Student: The target is adenosylcobinamide kinase from Clostridia: MWLITGGAYQGKLEYAMQCTGIKKEDIADGAICDIEEIMKKPMVNCFHLWIARMLKDEQDVMTLVEKIMKNNPHIVFVVDELGCGIVPINSFDRMYRETTGRICCRIASRAKCVHRVICGVGVVIKND

The starting minibinder is: SSPLEREAAQRILDLARRNGLSSETYRSLRERVRSGNLAMALAIVFQGTRDPSVLARAAAIYREYYRRKAQ

This is the structural model for those sequences.
Amino acid sequence: MWLITGGAYQGKLEYAMQCTGIKKEDIADGAICDIEEIMKKPMVNCFHLWIARMLKDEQDVMTLVEKIMKNNPHIVFVVDELGCGIVPINSFDRMYRETTGRICCRIASRAKCVHRVICGVGVVIKND
Amino acid sequence: SSPLEREAAQRILDLARRNGLSSETYRSLRERVRSGNLAMALAIVFQGTRDPSVLARAAAIYREYYRRKAQ
């Protein structure tokens, strides 16, 4: 299990593809995919967007993430770091930032490798 | 999954056996190979070994599948 994180537009997907050799056709898109696709694919990109969709659908997102990690223990998560920018105007945006942060901490605790990508350069944070 | 994908996934499983990857890695591979999921089989090998020759051969099997699928 890997976690690849960093700010928006830092080249995380390209970095993840280079590190793993996985082609884009085998990468789930967090903006549109369902959980069944995430269960069957070696990588999910834009996982923060999938979290947002599940929260808007009033799902227990942490329980769904635990299910993903249990059933697909070799998955690579590619996730934008949240919390940079203007103070949240509404309770949803605050919950979204908090939940995404908690989920990323939980993934990082289980992951063998955690990389932070800055301007296309990966910094290894964890490498068990 | 297609017969072509299942063939490629089986080649990754055979590669893992010949190169003595751990029994835990091999069991995980067998499950994904039975379902014909080549991309998951590749991911398991990439996370189950640091051997550059095994990684290169696994990547070559995966690329060859996509080349043949496109024909």

How does it sit?

Tutor: The binder's helix 3 lies across target T20, P42 and H74, while Y62 and Y66 on its helix 4 hydrogen-bond to target D26. Helix 2 and the loops add further hydrogen bonds. All structures and binding effects here are computed, not measured. Each design is compared with the parent sequence, the best so far.

Student: In helix 3, binder L42 grazes target T20, G21 and I22, and Q47 hydrogen-bonds to the backbone of target M1 and H74. True or false: L42I+Q47M changes binding very little.

Tutor: False; predicted binding deteriorates sharply, and no reliable pose emerges. Methionine cannot replace glutamine's hydrogen bonds, a plausible cause, though this pair doesn't isolate it.

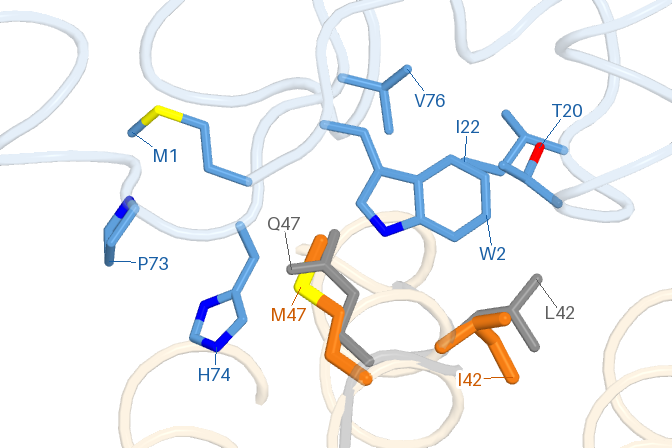
L42I+Q47M on the parent pose near target M1, I22 and H74, with old side chains gray, new ones orange and target residues blue. These views use one predicted model apiece and draw its polar contacts as dashes; the description keeps to bonds found in a majority of the models.

Student: Binder F46, also in helix 3, rests against target T20. Is L42S+F46L likely to hurt?

Tutor: Yes, it likely hurts, and the pose is uncertain. Both edits shrink nonpolar side chains, perhaps leaving target T20 less covered.

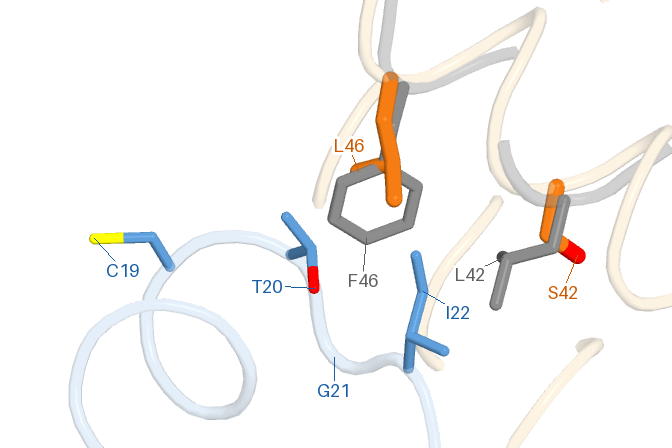
L42S+F46L near target C19, T20, G21 and I22.

Student: Binder A43 brushes target P42 and H74, and its neighbor I44 packs against that histidine. Does the binder attach better after A43L+I44L?

Tutor: No, it is predicted to attach far less well, with no dependable placement. Leucine's shape may fit poorly at either position.

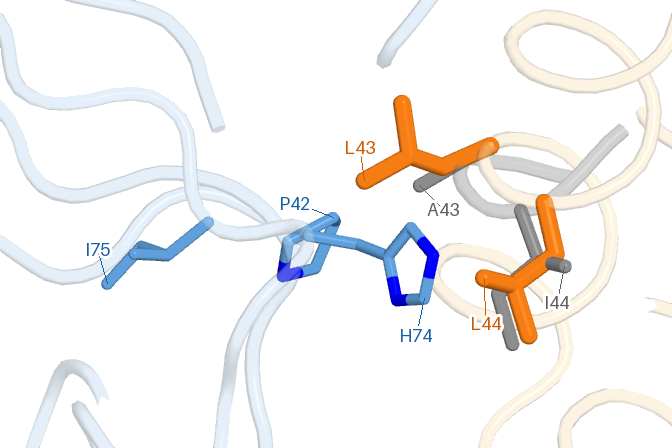
A43L+I44L on the parent pose near target P42, H74 and I75.

Student: Back at the two binder residues beside target T20, would L42D+F46Y help or hurt?

Tutor: Hurt, badly, in the prediction. The pose is unresolved, but burying aspartate's charge or tyrosine's hydroxyl without a partner could be costly.

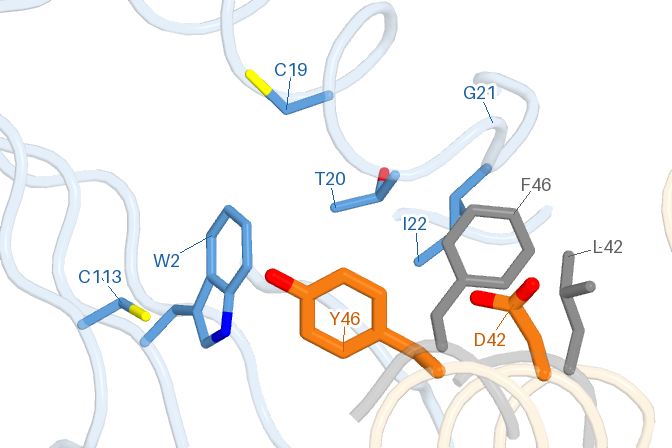
L42D+F46Y on the parent pose near target W2, T20 and I22.

Student: Is binding lower or higher after A43I alone, replacing the alanine that skims target P42 and H74?

Tutor: Higher, as modelled. Binder I43 nestles against target T20, P42 and V76. Binder L42 now packs against target I22, and binder F46 reaches target W2 and C19. Isoleucine probably fills a nonpolar gap and settles the helix. A43I joins the parent sequence.

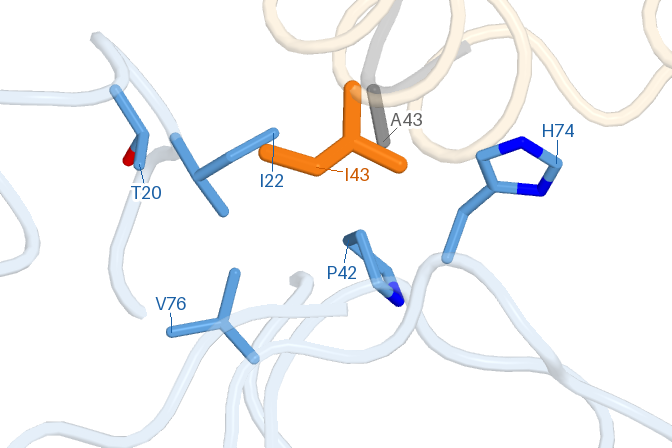
A43I among target T20, P42, H74 and V76.

Student: Binder A59, in helix 4, has no lasting target contact. Would A59I bind better or worse than the parent sequence?

Tutor: Much worse, by prediction, with no trustworthy pose. The contacts don't explain why.

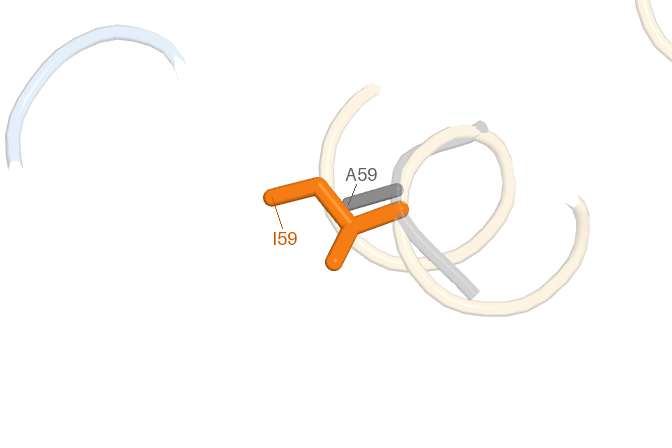
A59I on the parent pose, with no target residue close enough to draw.

Student: In helix 3, binder A39 sits against target D26 and P42, and F46 against target W2, C19 and T20. True or false: A39S+F46Y makes little difference.

Tutor: False; computed binding falls steeply, and the placement is unclear. Each edit adds a hydroxyl at a packed site, where shedding water may go unrewarded.

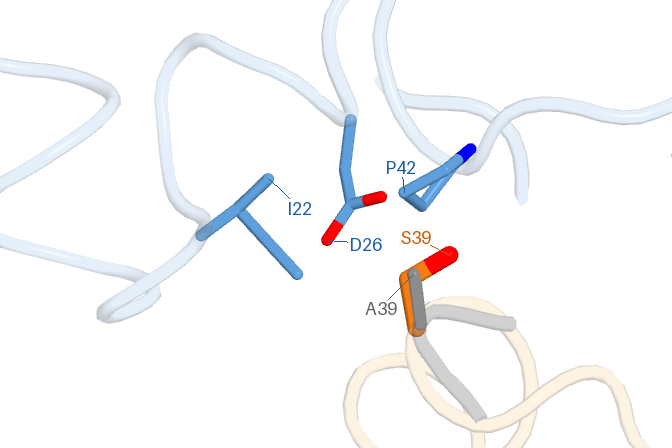
A39S near target I22, D26 and P42.

Student: Is F46I alone likely to hurt, given that ring's contacts with target W2, C19 and T20?

Tutor: Yes, it likely hurts a great deal. No convincing pose emerges, but this parent sequence may depend on the ring's reach across that patch.

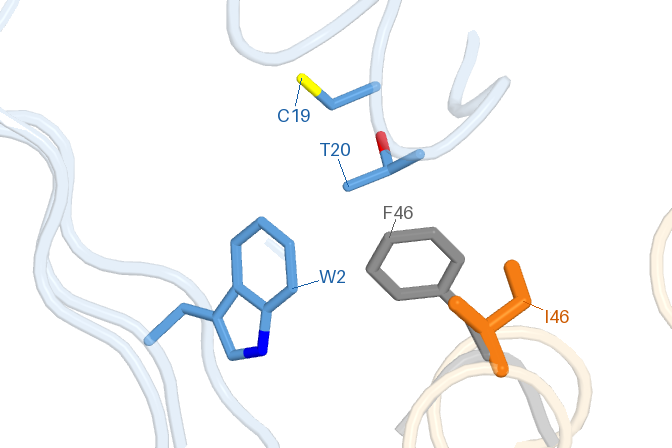
F46I on the parent pose near target W2, C19 and T20.

Student: Binder R32, in helix 2, hydrogen-bonds to the backbone of target N71. Does the binder attach better after R32S+F46Y, which also alters that ring?

Tutor: No, its expected attachment is far weaker, and its pose doubtful. Every design with F46Y fares poorly, which casts suspicion on tyrosine, though none tests it alone.

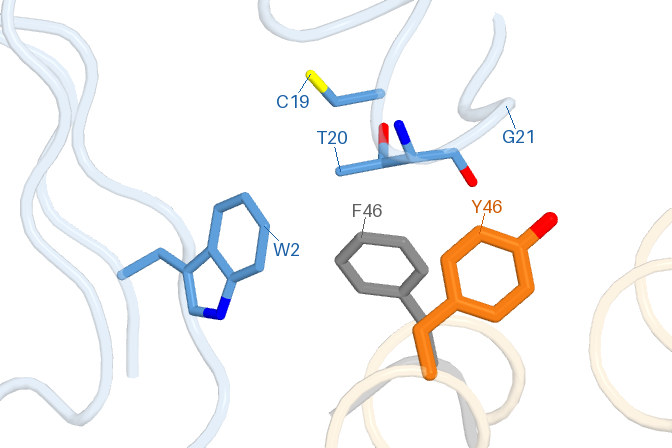
F46Y on the parent pose near target W2, C19, T20 and G21.

Student: Would R32Q, replacing the same arginine bonded to target N71, help or hurt?

Tutor: Help, according to the prediction, so R32Q is carried forward. Binder Q32 makes no persistent target contact. The arginine's hydrogen bond appears dispensable, but the contacts leave the gain unexplained.

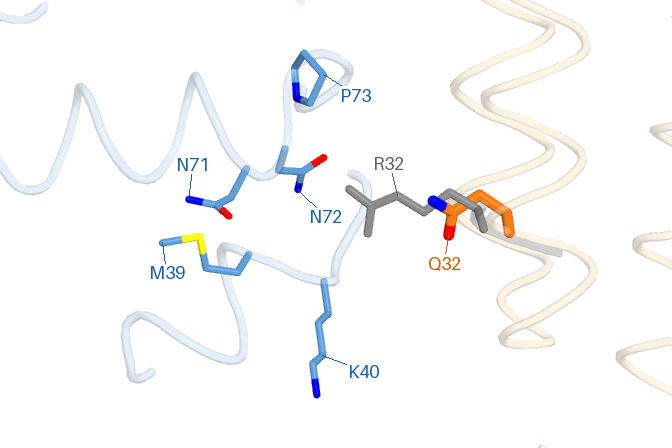
R32Q near target K40, N71 and N72.

Student: Binder S28, in helix 2, grazes target H74, while binder Y66 lies against target K23 and E25 and hydrogen-bonds to D26. Is binding lower or higher after S28M+Y66Q?

Tutor: Far lower, as computed, with no settled pose. Losing tyrosine's broad ring and well-placed hydroxyl is a reasonable explanation, although the methionine could contribute.

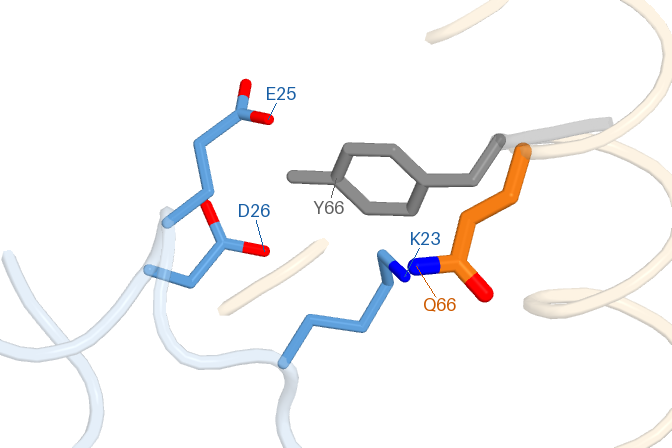
Y66Q on the parent pose near target K23, E25 and D26.

Student: Binder Q47 touches target W2 and H74 besides making its backbone bonds. Would Q47M alone bind better or worse than the parent sequence?

Tutor: Much worse in the prediction, again without a reliable pose. This isolates the edit. Methionine is similar in size but lacks the amide, so those hydrogen bonds probably anchor the helix.

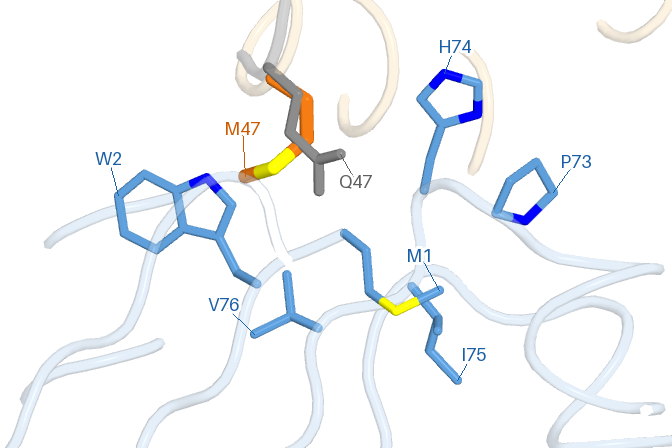
Q47M on the parent pose near target M1, W2 and H74.

Student: Binder I43 contacts target T20, P42 and V76, and Y66 bonds to target D26. True or false: I43A+Y66R leaves binding nearly unchanged.

Tutor: False; modelled binding deteriorates greatly, and the placement is uncertain. Alanine undoes the earlier gain, presumably reopening the gap. Arginine evidently doesn't compensate, despite the acidic target residues nearby.

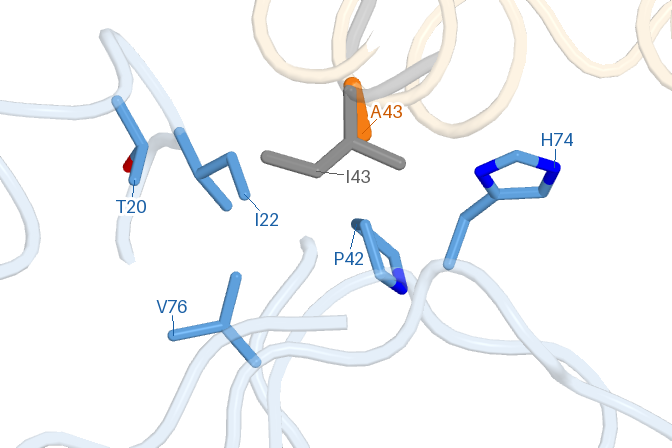
I43A among target T20, P42 and V76.

Student: With binder S28 just reaching target H74, and binder A39 tucked against target D26 and P42, is S28Q+A39G likely to hurt?

Tutor: Yes, it likely hurts severely, leaving no clear pose. Glycine removes a packing methyl group and tends to loosen helices, which may matter here, though the glutamine's share is unknown.

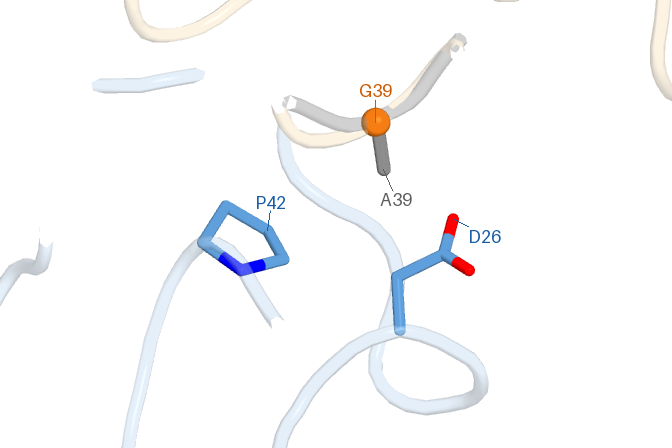
A39G on the parent pose near target D26 and P42.

Student: Binder I44 leans on target H74, and F46 spans target W2, C19 and T20. Does the binder attach better after I44M+F46L?

Tutor: No, it is predicted to attach much less well. Binder M44 still meets target H74, but L46 keeps only target T20, and binder R50 loses its hydrogen bond to target N127. Those losses may together explain the drop.

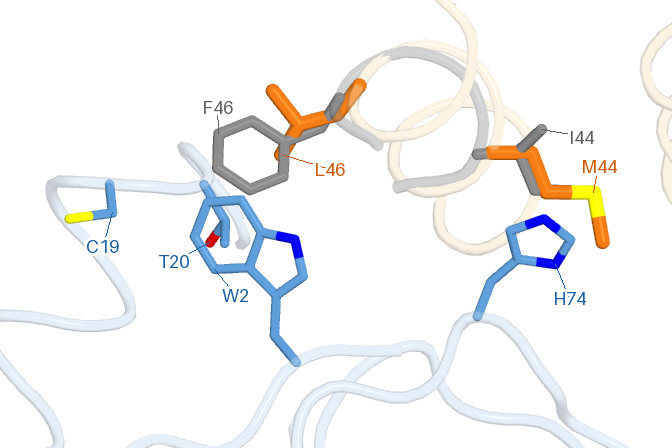
I44M+F46L near target W2, C19, T20 and H74.

Student: Neither L55 nor A59, in the binder's helix 4, touches the target consistently. Would L55R+A59I help or hurt?

Tutor: Help, as modelled, and both enter the parent sequence. Binder I59 packs against target T20 and G21, while R55 brushes target W2. Since A59I alone fares badly, arginine may let the isoleucine settle against the target. However, this design also carries R32Q, so the explanation isn't certain.

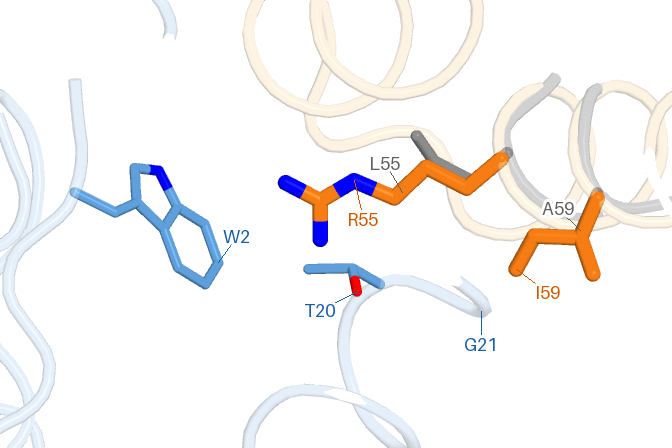
L55R+A59I near target W2, T20 and G21.

Student: Binder F46 covers target W2, C19 and T20, while R63 in helix 4 has no stable contact. Is binding lower or higher after F46V+R63N?

Tutor: Higher, by prediction, so both are kept. Binder V46 only skims those three residues, N63 grazes target K23, and binder R50 loses a hydrogen bond to the backbone of target N127. These contacts don't explain the gain, and neither edit is isolated. Perhaps the ring matters less once binder I59 also covers target T20.

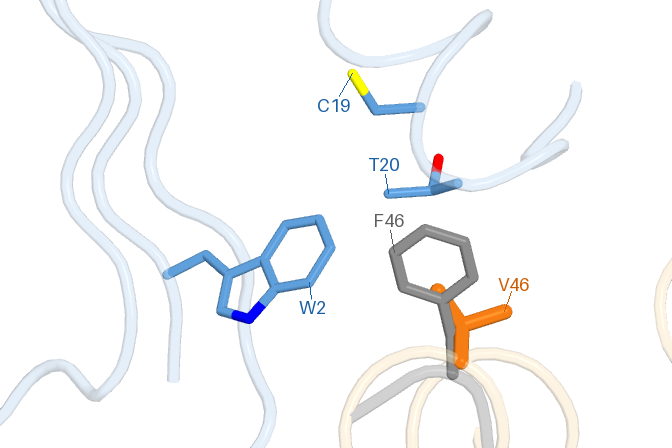
F46V near target W2, C19 and T20.

Student: Which design ranks best overall?

Tutor: The one carrying R32Q+A43I+F46V+L55R+A59I+R63N. It has a confidently modelled interface and far better predicted binding than the start: SSPLEREAAQRILDLARRNGLSSETYRSLREQVRSGNLAMALIIVVQGTRDPSVRARAIAIYNEYYRRKAQ

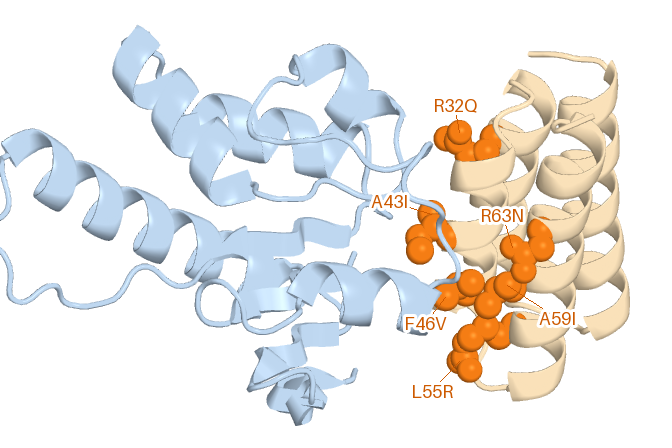
The final complex, with the target pale blue, the binder pale orange and side chains that differ from the start as orange spheres.

Student: What does this target want from a binder?

Tutor: The predictions favor close nonpolar packing bordered by hydrogen bonds. On binder helix 3, the clearest preferences are isoleucine at 43, against target T20, P42 and V76, and glutamine at 47, bonding to target M1 and H74. Small A39 and nonpolar M40, L42 and I44 complete that binder face.

On helix 4, the favored design keeps tyrosines at 62 and 66, packing along target K23 and bonding to D26. In the binder's loops, N37 bonds to target K40, and R50 to target N127 and D128. Binder N37, M40, R50 and Y62 are never varied, so their roles rest on modelled contacts alone.

Some preferences depend on context. Binder I59 is favored alongside R55, and position 46 does best as phenylalanine until valine arrives with N63 in that background. The predictions argue against removing the amide at 47 and, less directly because the evidence comes from paired edits, against polar residues at 42, serine or glycine at 39, tyrosine at 46, and replacing I44 or Y66.